The binder covered a mostly helical face of an anti-sigma regulatory factor, a Ser/Thr protein kinase from Streptomyces. That surface mixed hydrophobic leucines and valines with acidic and basic side chains.

Target sequence: MPFGGTAGRPALRARSRPPLRRTDFALPARAESVAKARRLVRGLLAGWGADEETCDTAALVVSELFTNTVVHTGSGSVVCELREETGSTAREGTPLRLEVCGRRPGPPTCPAPRTRLPQEEHGRGLLLVEAVSEAWGIRDVRGCGWSVWARLPAAAAER

Starting binder, a 79-residue minibinder: SASRAYRAYSMSLPELMGALIRIYRGRMRRLRRSGASEEEKRRLKEEFVRAHPEVLRQYYGETDEEAIYRFVDSLMEGA

Folding the sequences together gives this model.
């Protein structure tokens, strides 16, 4: 009962929010890794208390970003980072950032088709990412080359 | 080709459609709770149809745009 006896100090409860959560993982750049990446992201978000729609959004996005990275970078392995970000979105939860990077030596090779809608199947994944994300993009990541990231709306699961 | 390799790594079509349906029904539900106009709700349905044309055509089969819109409209009605 530590809180019941301190009614005279309300400023001790005034914290803007809990610390932002973050985790990463790496998987081989192979077809079987995509399903595992989906499971890991769902498990992480379920442990963070995210609702099913948030988990669905993140699973869709990690599948497409992982696949894009394998196909376009020739990497041996793929690093995925999932983190909470500051700010607000169309949903009540803390927004999420999912970022995927291939690990390969040498300069980055970056197809960035977000300025052009592809009419063939190989660009379909980024169209899906754009439709379900609040934003997405590409950035230079030291040590990893180029990464592809997406910012996702999120909410907590009901009790 | 690169298209074929890309498809081999992505979600299956039923998994993808299931995820998209759940996401868009959630968006519609939030629009309804916020008191969104009929135009705002219509724009969301049109966004689904326009953003995912290849997925909808593959999943629904040989259909015209009006049939695809009616399908999307029915999916959203229960949201």

Every structure and binding effect described here was computed, and however reasonable it looks, none was measured.

In the starting model, the binder's first helix lay near target V34 and T67, its second ran across target D56, T57 and L60, and its third reached target L128. Each variant was made from the running best, initially the starting design, and compared with it.

Y9Q was predicted to diminish binding. In the binder's first helix, Y9 had rested against target R30, A31, V34, T67, V70 and V71, with a backbone hydrogen bond to T67. The variant could not be placed reliably, but a polar glutamine was probably a poor match for this largely nonpolar patch.

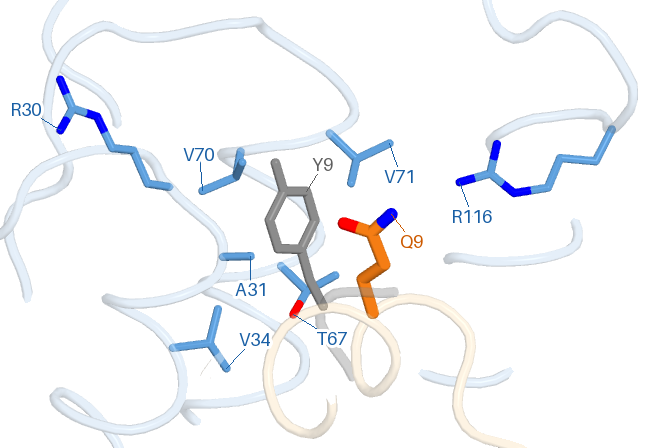
Y9Q is shown with target residues including A31, V34, T67 and V70, with the old side chain in gray, the new one in orange and the target's residues in blue. In every panel, a dashed line is a polar contact in that particular model; only those that persist from model to model count as bonds in the text.

G26A was predicted to be harmless, though no improvement, and was not kept. The glycine, in the binder's second helix, had only grazed target E53. Alanine generally suits a helix better, but without a dependable model its contacts remained unknown.

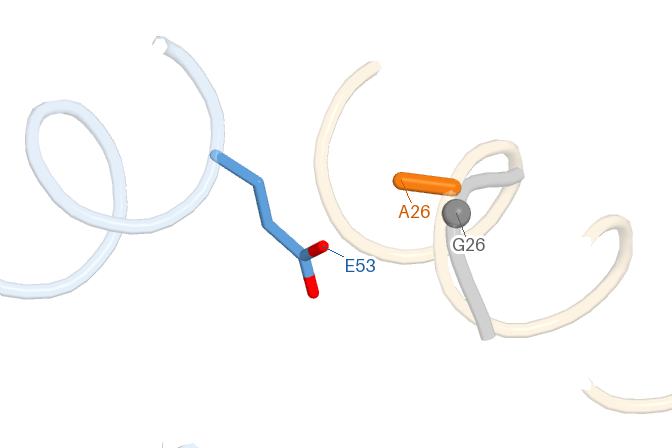
G26A is shown beside target E53.

The calculation disfavored I23K. Also in the second helix, binder I23 had nestled against target D56, T57 and V132. Lysine might seem a partner for the aspartate, but burying its charge could have cost more than any pairing repaid. The variant's placement was uncertain.

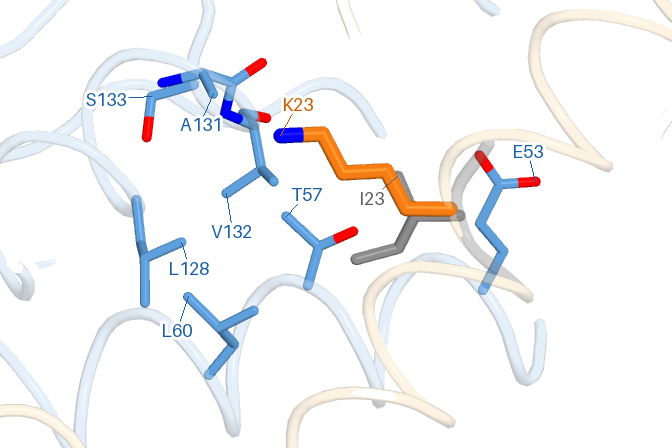
I23K is overlaid on the earlier design's pose, near target E53, T57, L60 and V132.

R22Q was predicted to be harmful. Binder R22, in the second helix, had formed a salt bridge with target D56 while lying near the like-charged target R42. No trustworthy pose emerged, but the result suggested that the bridge was worth more than relief from that repulsion.

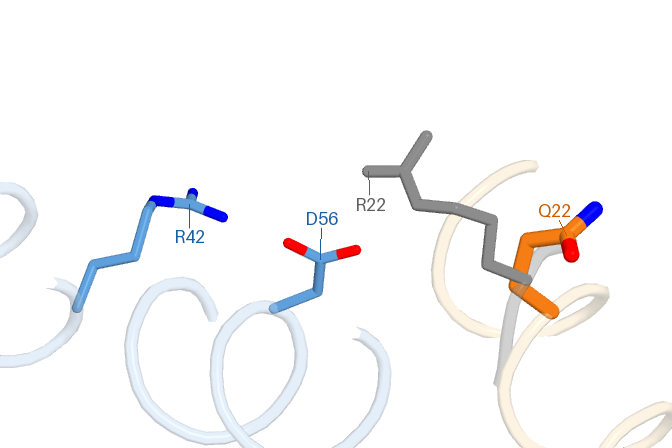
R22Q is shown with target R42 and D56.

Y9R was disfavored by the calculation. It replaced the ring lying against target A31, V34 and V70 with a flexible, charged side chain, and its binding geometry was unresolved. As with glutamine, lost hydrophobic character was a plausible cause.

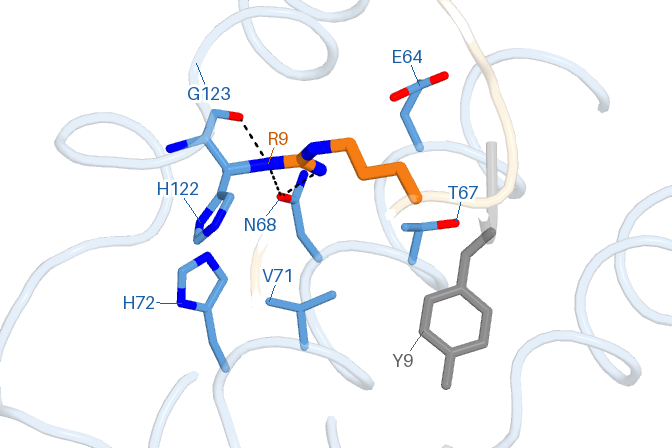
Y9R is shown with target residues including E64, T67, V71 and H122.

I23L was predicted to weaken binding, and it yielded no reliable pose. Leucine is as large and as hydrophobic as isoleucine but branches farther from the backbone, so the fit against target D56, T57 and V132 may have depended on shape.

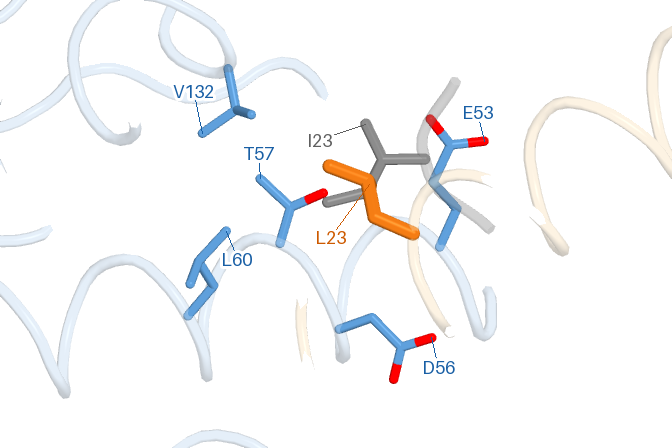
I23L is shown among target D56, T57, L60 and V132.

I23T was also expected to diminish binding. Threonine branches where isoleucine does, but it is shorter and carries a hydroxyl. Its contacts could not be established. Together, the substitutions here suggested that the surface around target T57 suited isoleucine's combination of size, shape and nonpolar character.

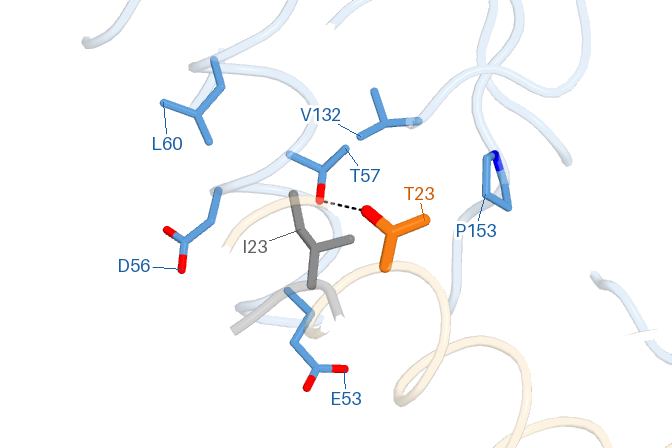
I23T is shown among target D56, T57, L60 and V132.

For S3K, the predicted effect was harmful. Binder S3, near the start of the first helix, had made only glancing contact with target H122. That contact did not explain the loss, and the variant gave no firm model to inspect.

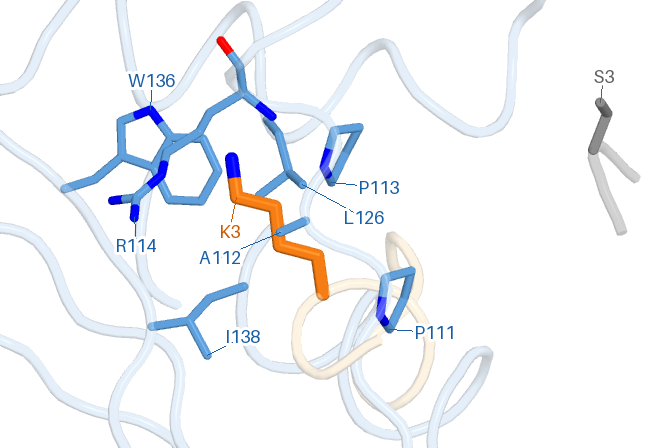
S3K is overlaid on the earlier design's pose, near target residues including P113, R114 and W136.

H52F was predicted to boost binding greatly and became the running best. In the binder's third helix, H52 had leaned on target L128, yet the phenylalanine made no consistent target contact. Instead, binder L20 came to rest on L128, and binder R27 gained hydrogen bonds to target T57 and the backbone of V132. Binder Y9 lost its hold on target V71 and its hydrogen bond to T67, and binder M11 left target L60. The benefit therefore looked indirect, perhaps because a more hydrophobic residue changed how the binder's helices settled together.

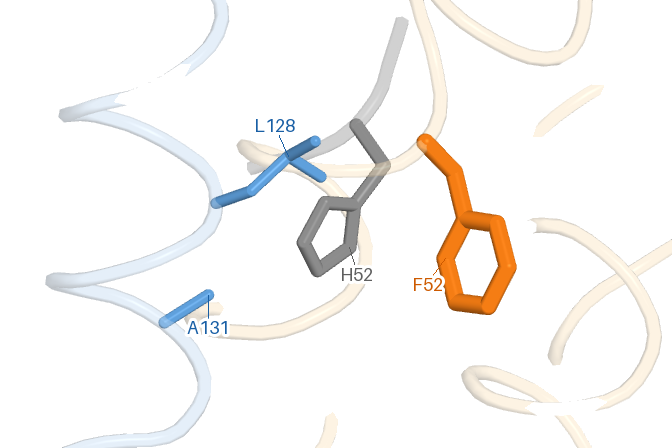
H52F is shown with target L128 and A131.

R22W, made on this new background, was strongly disfavored by the calculation. Tryptophan could not replace the arginine's salt bridge to target D56, and its bulk may have been awkward there. The pose was uncertain, but the outcome agreed with R22Q in pointing to a need for positive charge.

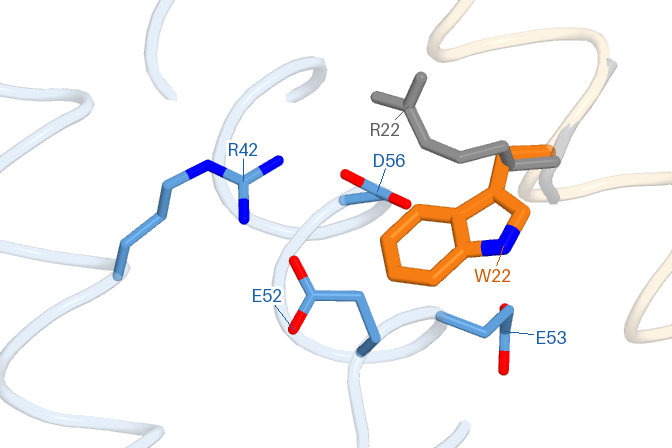
R22W is overlaid on the earlier design's pose, near target R42, E52, E53 and D56.

A51K was predicted to diminish binding sharply. The small binder A51, in the third helix, had sat against target L128. A long, charged lysine would be hard to accommodate against that leucine, although no dependable model was available to confirm a clash.

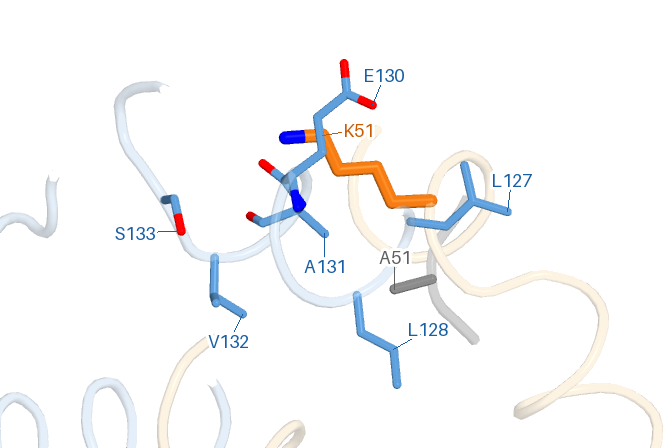
A51K is overlaid on the earlier design's pose, near target L127, L128, E130 and A131.

The calculation disfavored R27Q. From the second helix, binder R27 had formed a salt bridge with target E53, hydrogen-bonded to T57 and the V132 backbone, and lain against V132 and P153. The shorter, neutral glutamine merely brushed V132. Binder R29 picked up a salt bridge to target E53, apparently too little to replace that network.

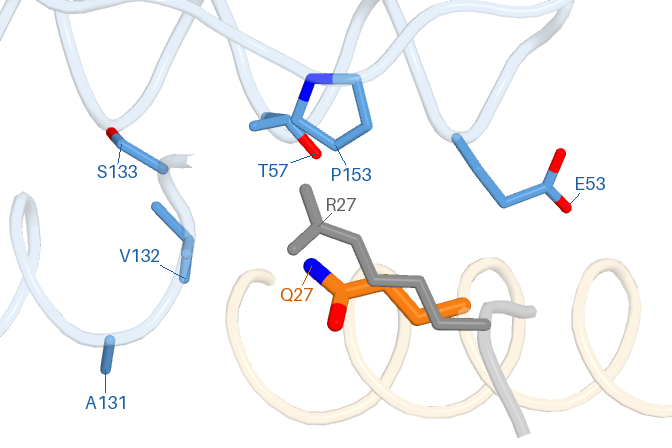
R27Q is shown with target residues including E53, T57, V132 and P153.

Q58Y was predicted to be harmless but no better, so it was set aside. In the third helix, binder Q58 had skimmed target R124, and the tyrosine found no lasting partner. Gains and losses elsewhere may have balanced: binder R27, for example, lost its hydrogen bond to target T57 but gained another to the A131 backbone.

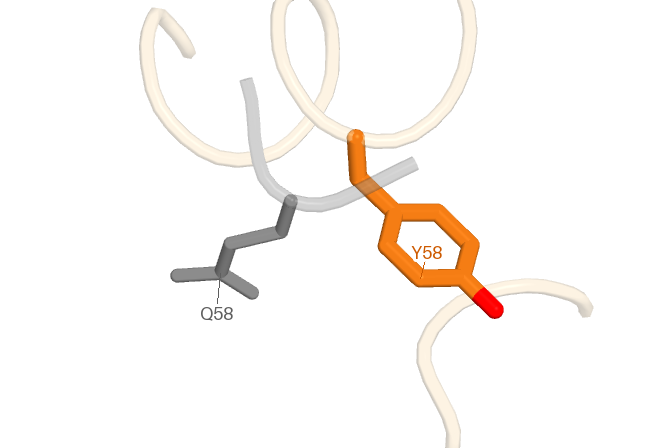
Q58Y is shown with the old binder overlaid on the new pose and no target residue near enough to draw.

Y9R, now on the H52F background, was predicted to be very harmful. The arginine kept none of the tyrosine's contacts with target R30, A31, V34, T67 and V70, and the binder shifted. Binder R27 lost its hydrogen bond to target T57, and binder R30 its salt bridge to target E53. An unsuitable residue in one helix thus appeared to unsettle another.

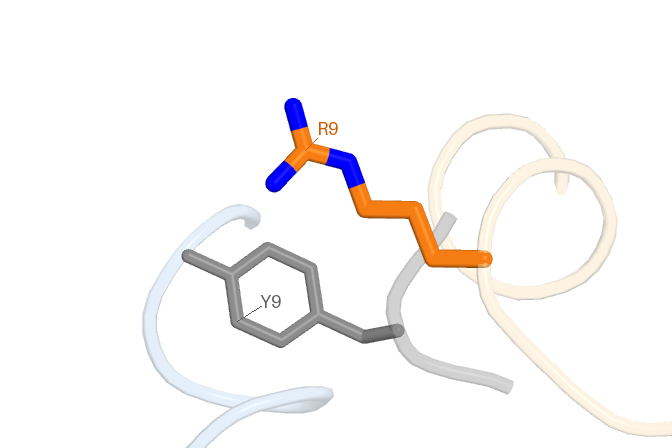
Y9R is shown with the old binder overlaid on the new pose and no target residue within drawing range.

G26A, retried alongside H52F, was predicted to be helpful and joined the running best. The glycine had no stable target contact, whereas the alanine's methyl group rested on target E53. Binder R30 also came against target R91, despite their like charges. Added packing and a steadier helix could explain the gain, but the earlier neutral result showed that any benefit depended on the background.

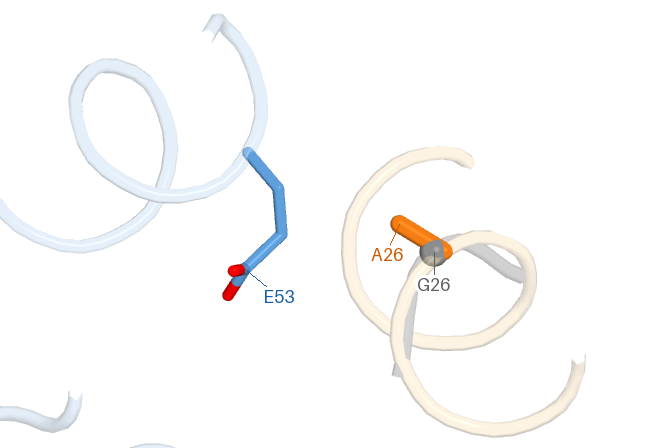
G26A is shown next to target E53.

Y9L was favored by the calculation and was carried forward with H52F + G26A. The leucine left the tyrosine's patch around target A31, V34 and V70, lying instead against target S63 and making a backbone hydrogen bond to R38. Neighboring binder S10 took up target V34 and A35, and its backbone also bonded to R38, while binder Y6 lost contact with target T67 and G125. A smaller hydrophobic side chain seemed to allow a new fit that glutamine and arginine had not delivered.

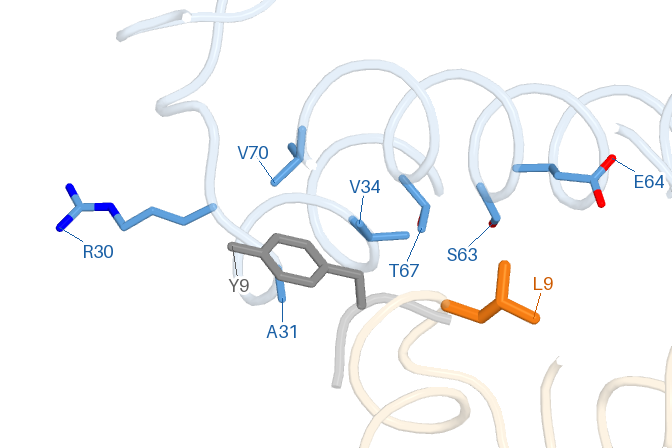
Y9L is shown with target residues including A31, V34, S63 and T67.

R27K was predicted to reduce binding severely. Lysine kept the charge but scarcely reached target E53, and the arginine's hydrogen bonds and packing around target T57, V132 and P153 disappeared. A new salt bridge from binder E15 to target R38 did not compensate. With R27Q, this implied a need for arginine's reach and its broad, hydrogen-bonding guanidinium group.

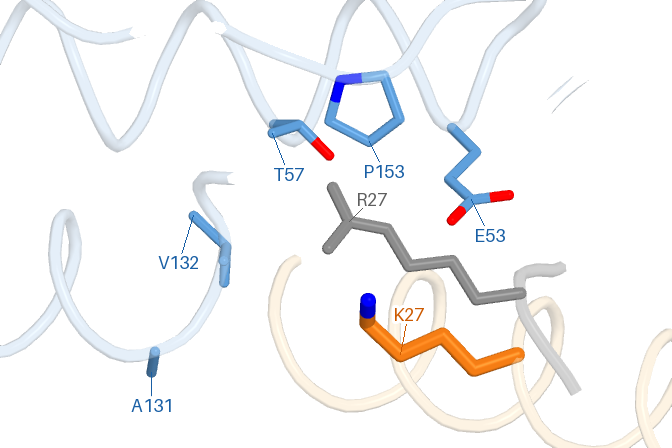
R27K is shown with target residues including E53, T57, V132 and P153.

The calculation strongly disfavored E54D. In the third helix, binder E54 had lain against target L127. The shorter aspartate formed a salt bridge with target R124 instead, but the binder moved, and its I23 lost contact with target T57 and L60. The new charge pair apparently came at the expense of central packing.

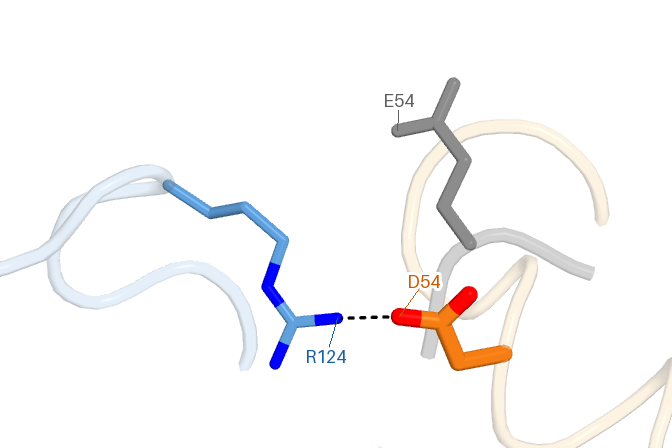
E54D is shown near target R124, with the old binder overlaid on the new pose.

E54V was likewise predicted to be very harmful. Valine still touched target L127, so the local contact did not explain the loss. Farther away, binder L9 lost target R38 and S63, and binder S10 lost target V34, although binder Y6 gained contacts with target E64 and T67. Both replacements are shorter than glutamate and less suited to a helix, which may have disturbed the binder's seating.

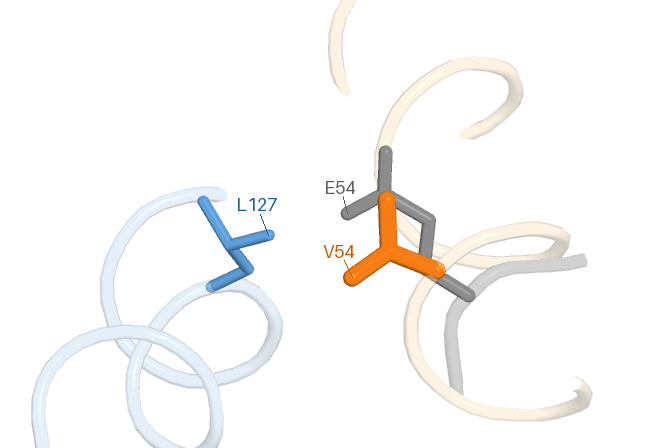
E54V is shown beside target L127.

The best design overall was H52F + G26A + Y9L. It was predicted to bind far better than the starting design, and its interface was modelled with confidence.

Final binder: SASRAYRALSMSLPELMGALIRIYRARMRRLRRSGASEEEKRRLKEEFVRAFPEVLRQYYGETDEEAIYRFVDSLMEGA

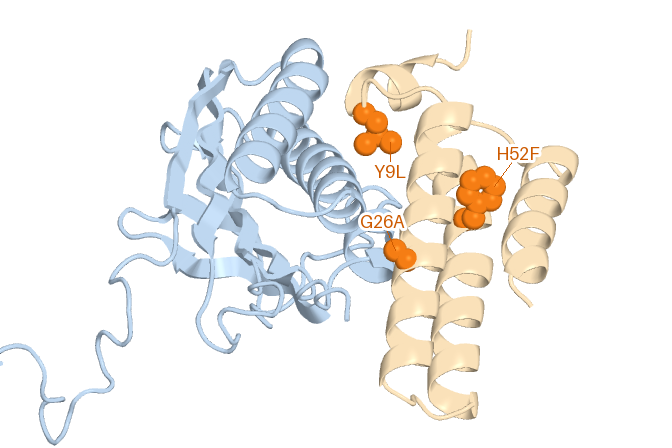
The whole final complex is shown with the target in pale blue, the binder in pale orange and the side chains that differ from the start as orange spheres.

The predictions favored a hydrophobic center bordered by precisely placed arginines. Binder I23 covered target D56, T57 and L60, and neither leucine, threonine nor lysine could stand in for it. Binder R22 paired with target D56, while binder R27 linked target E53, T57 and V132. Binder L16, L20 and V55 covered target L128 in the final model, although these positions were never varied.

Around that center, the calculation preferred leucine at binder position 9, beside target S63 and R38, and phenylalanine at 52, probably for an indirect effect. With F52 present, it preferred alanine at 26, against target E53. It also favored keeping binder S3, the small A51 and the full-length glutamate at 54, next to target L127. The changes it counted against were glutamine or arginine at binder position 9, lysine at 3 or 51, loss of either R22 or R27, and a shorter side chain at 54, even one that offered a new salt bridge.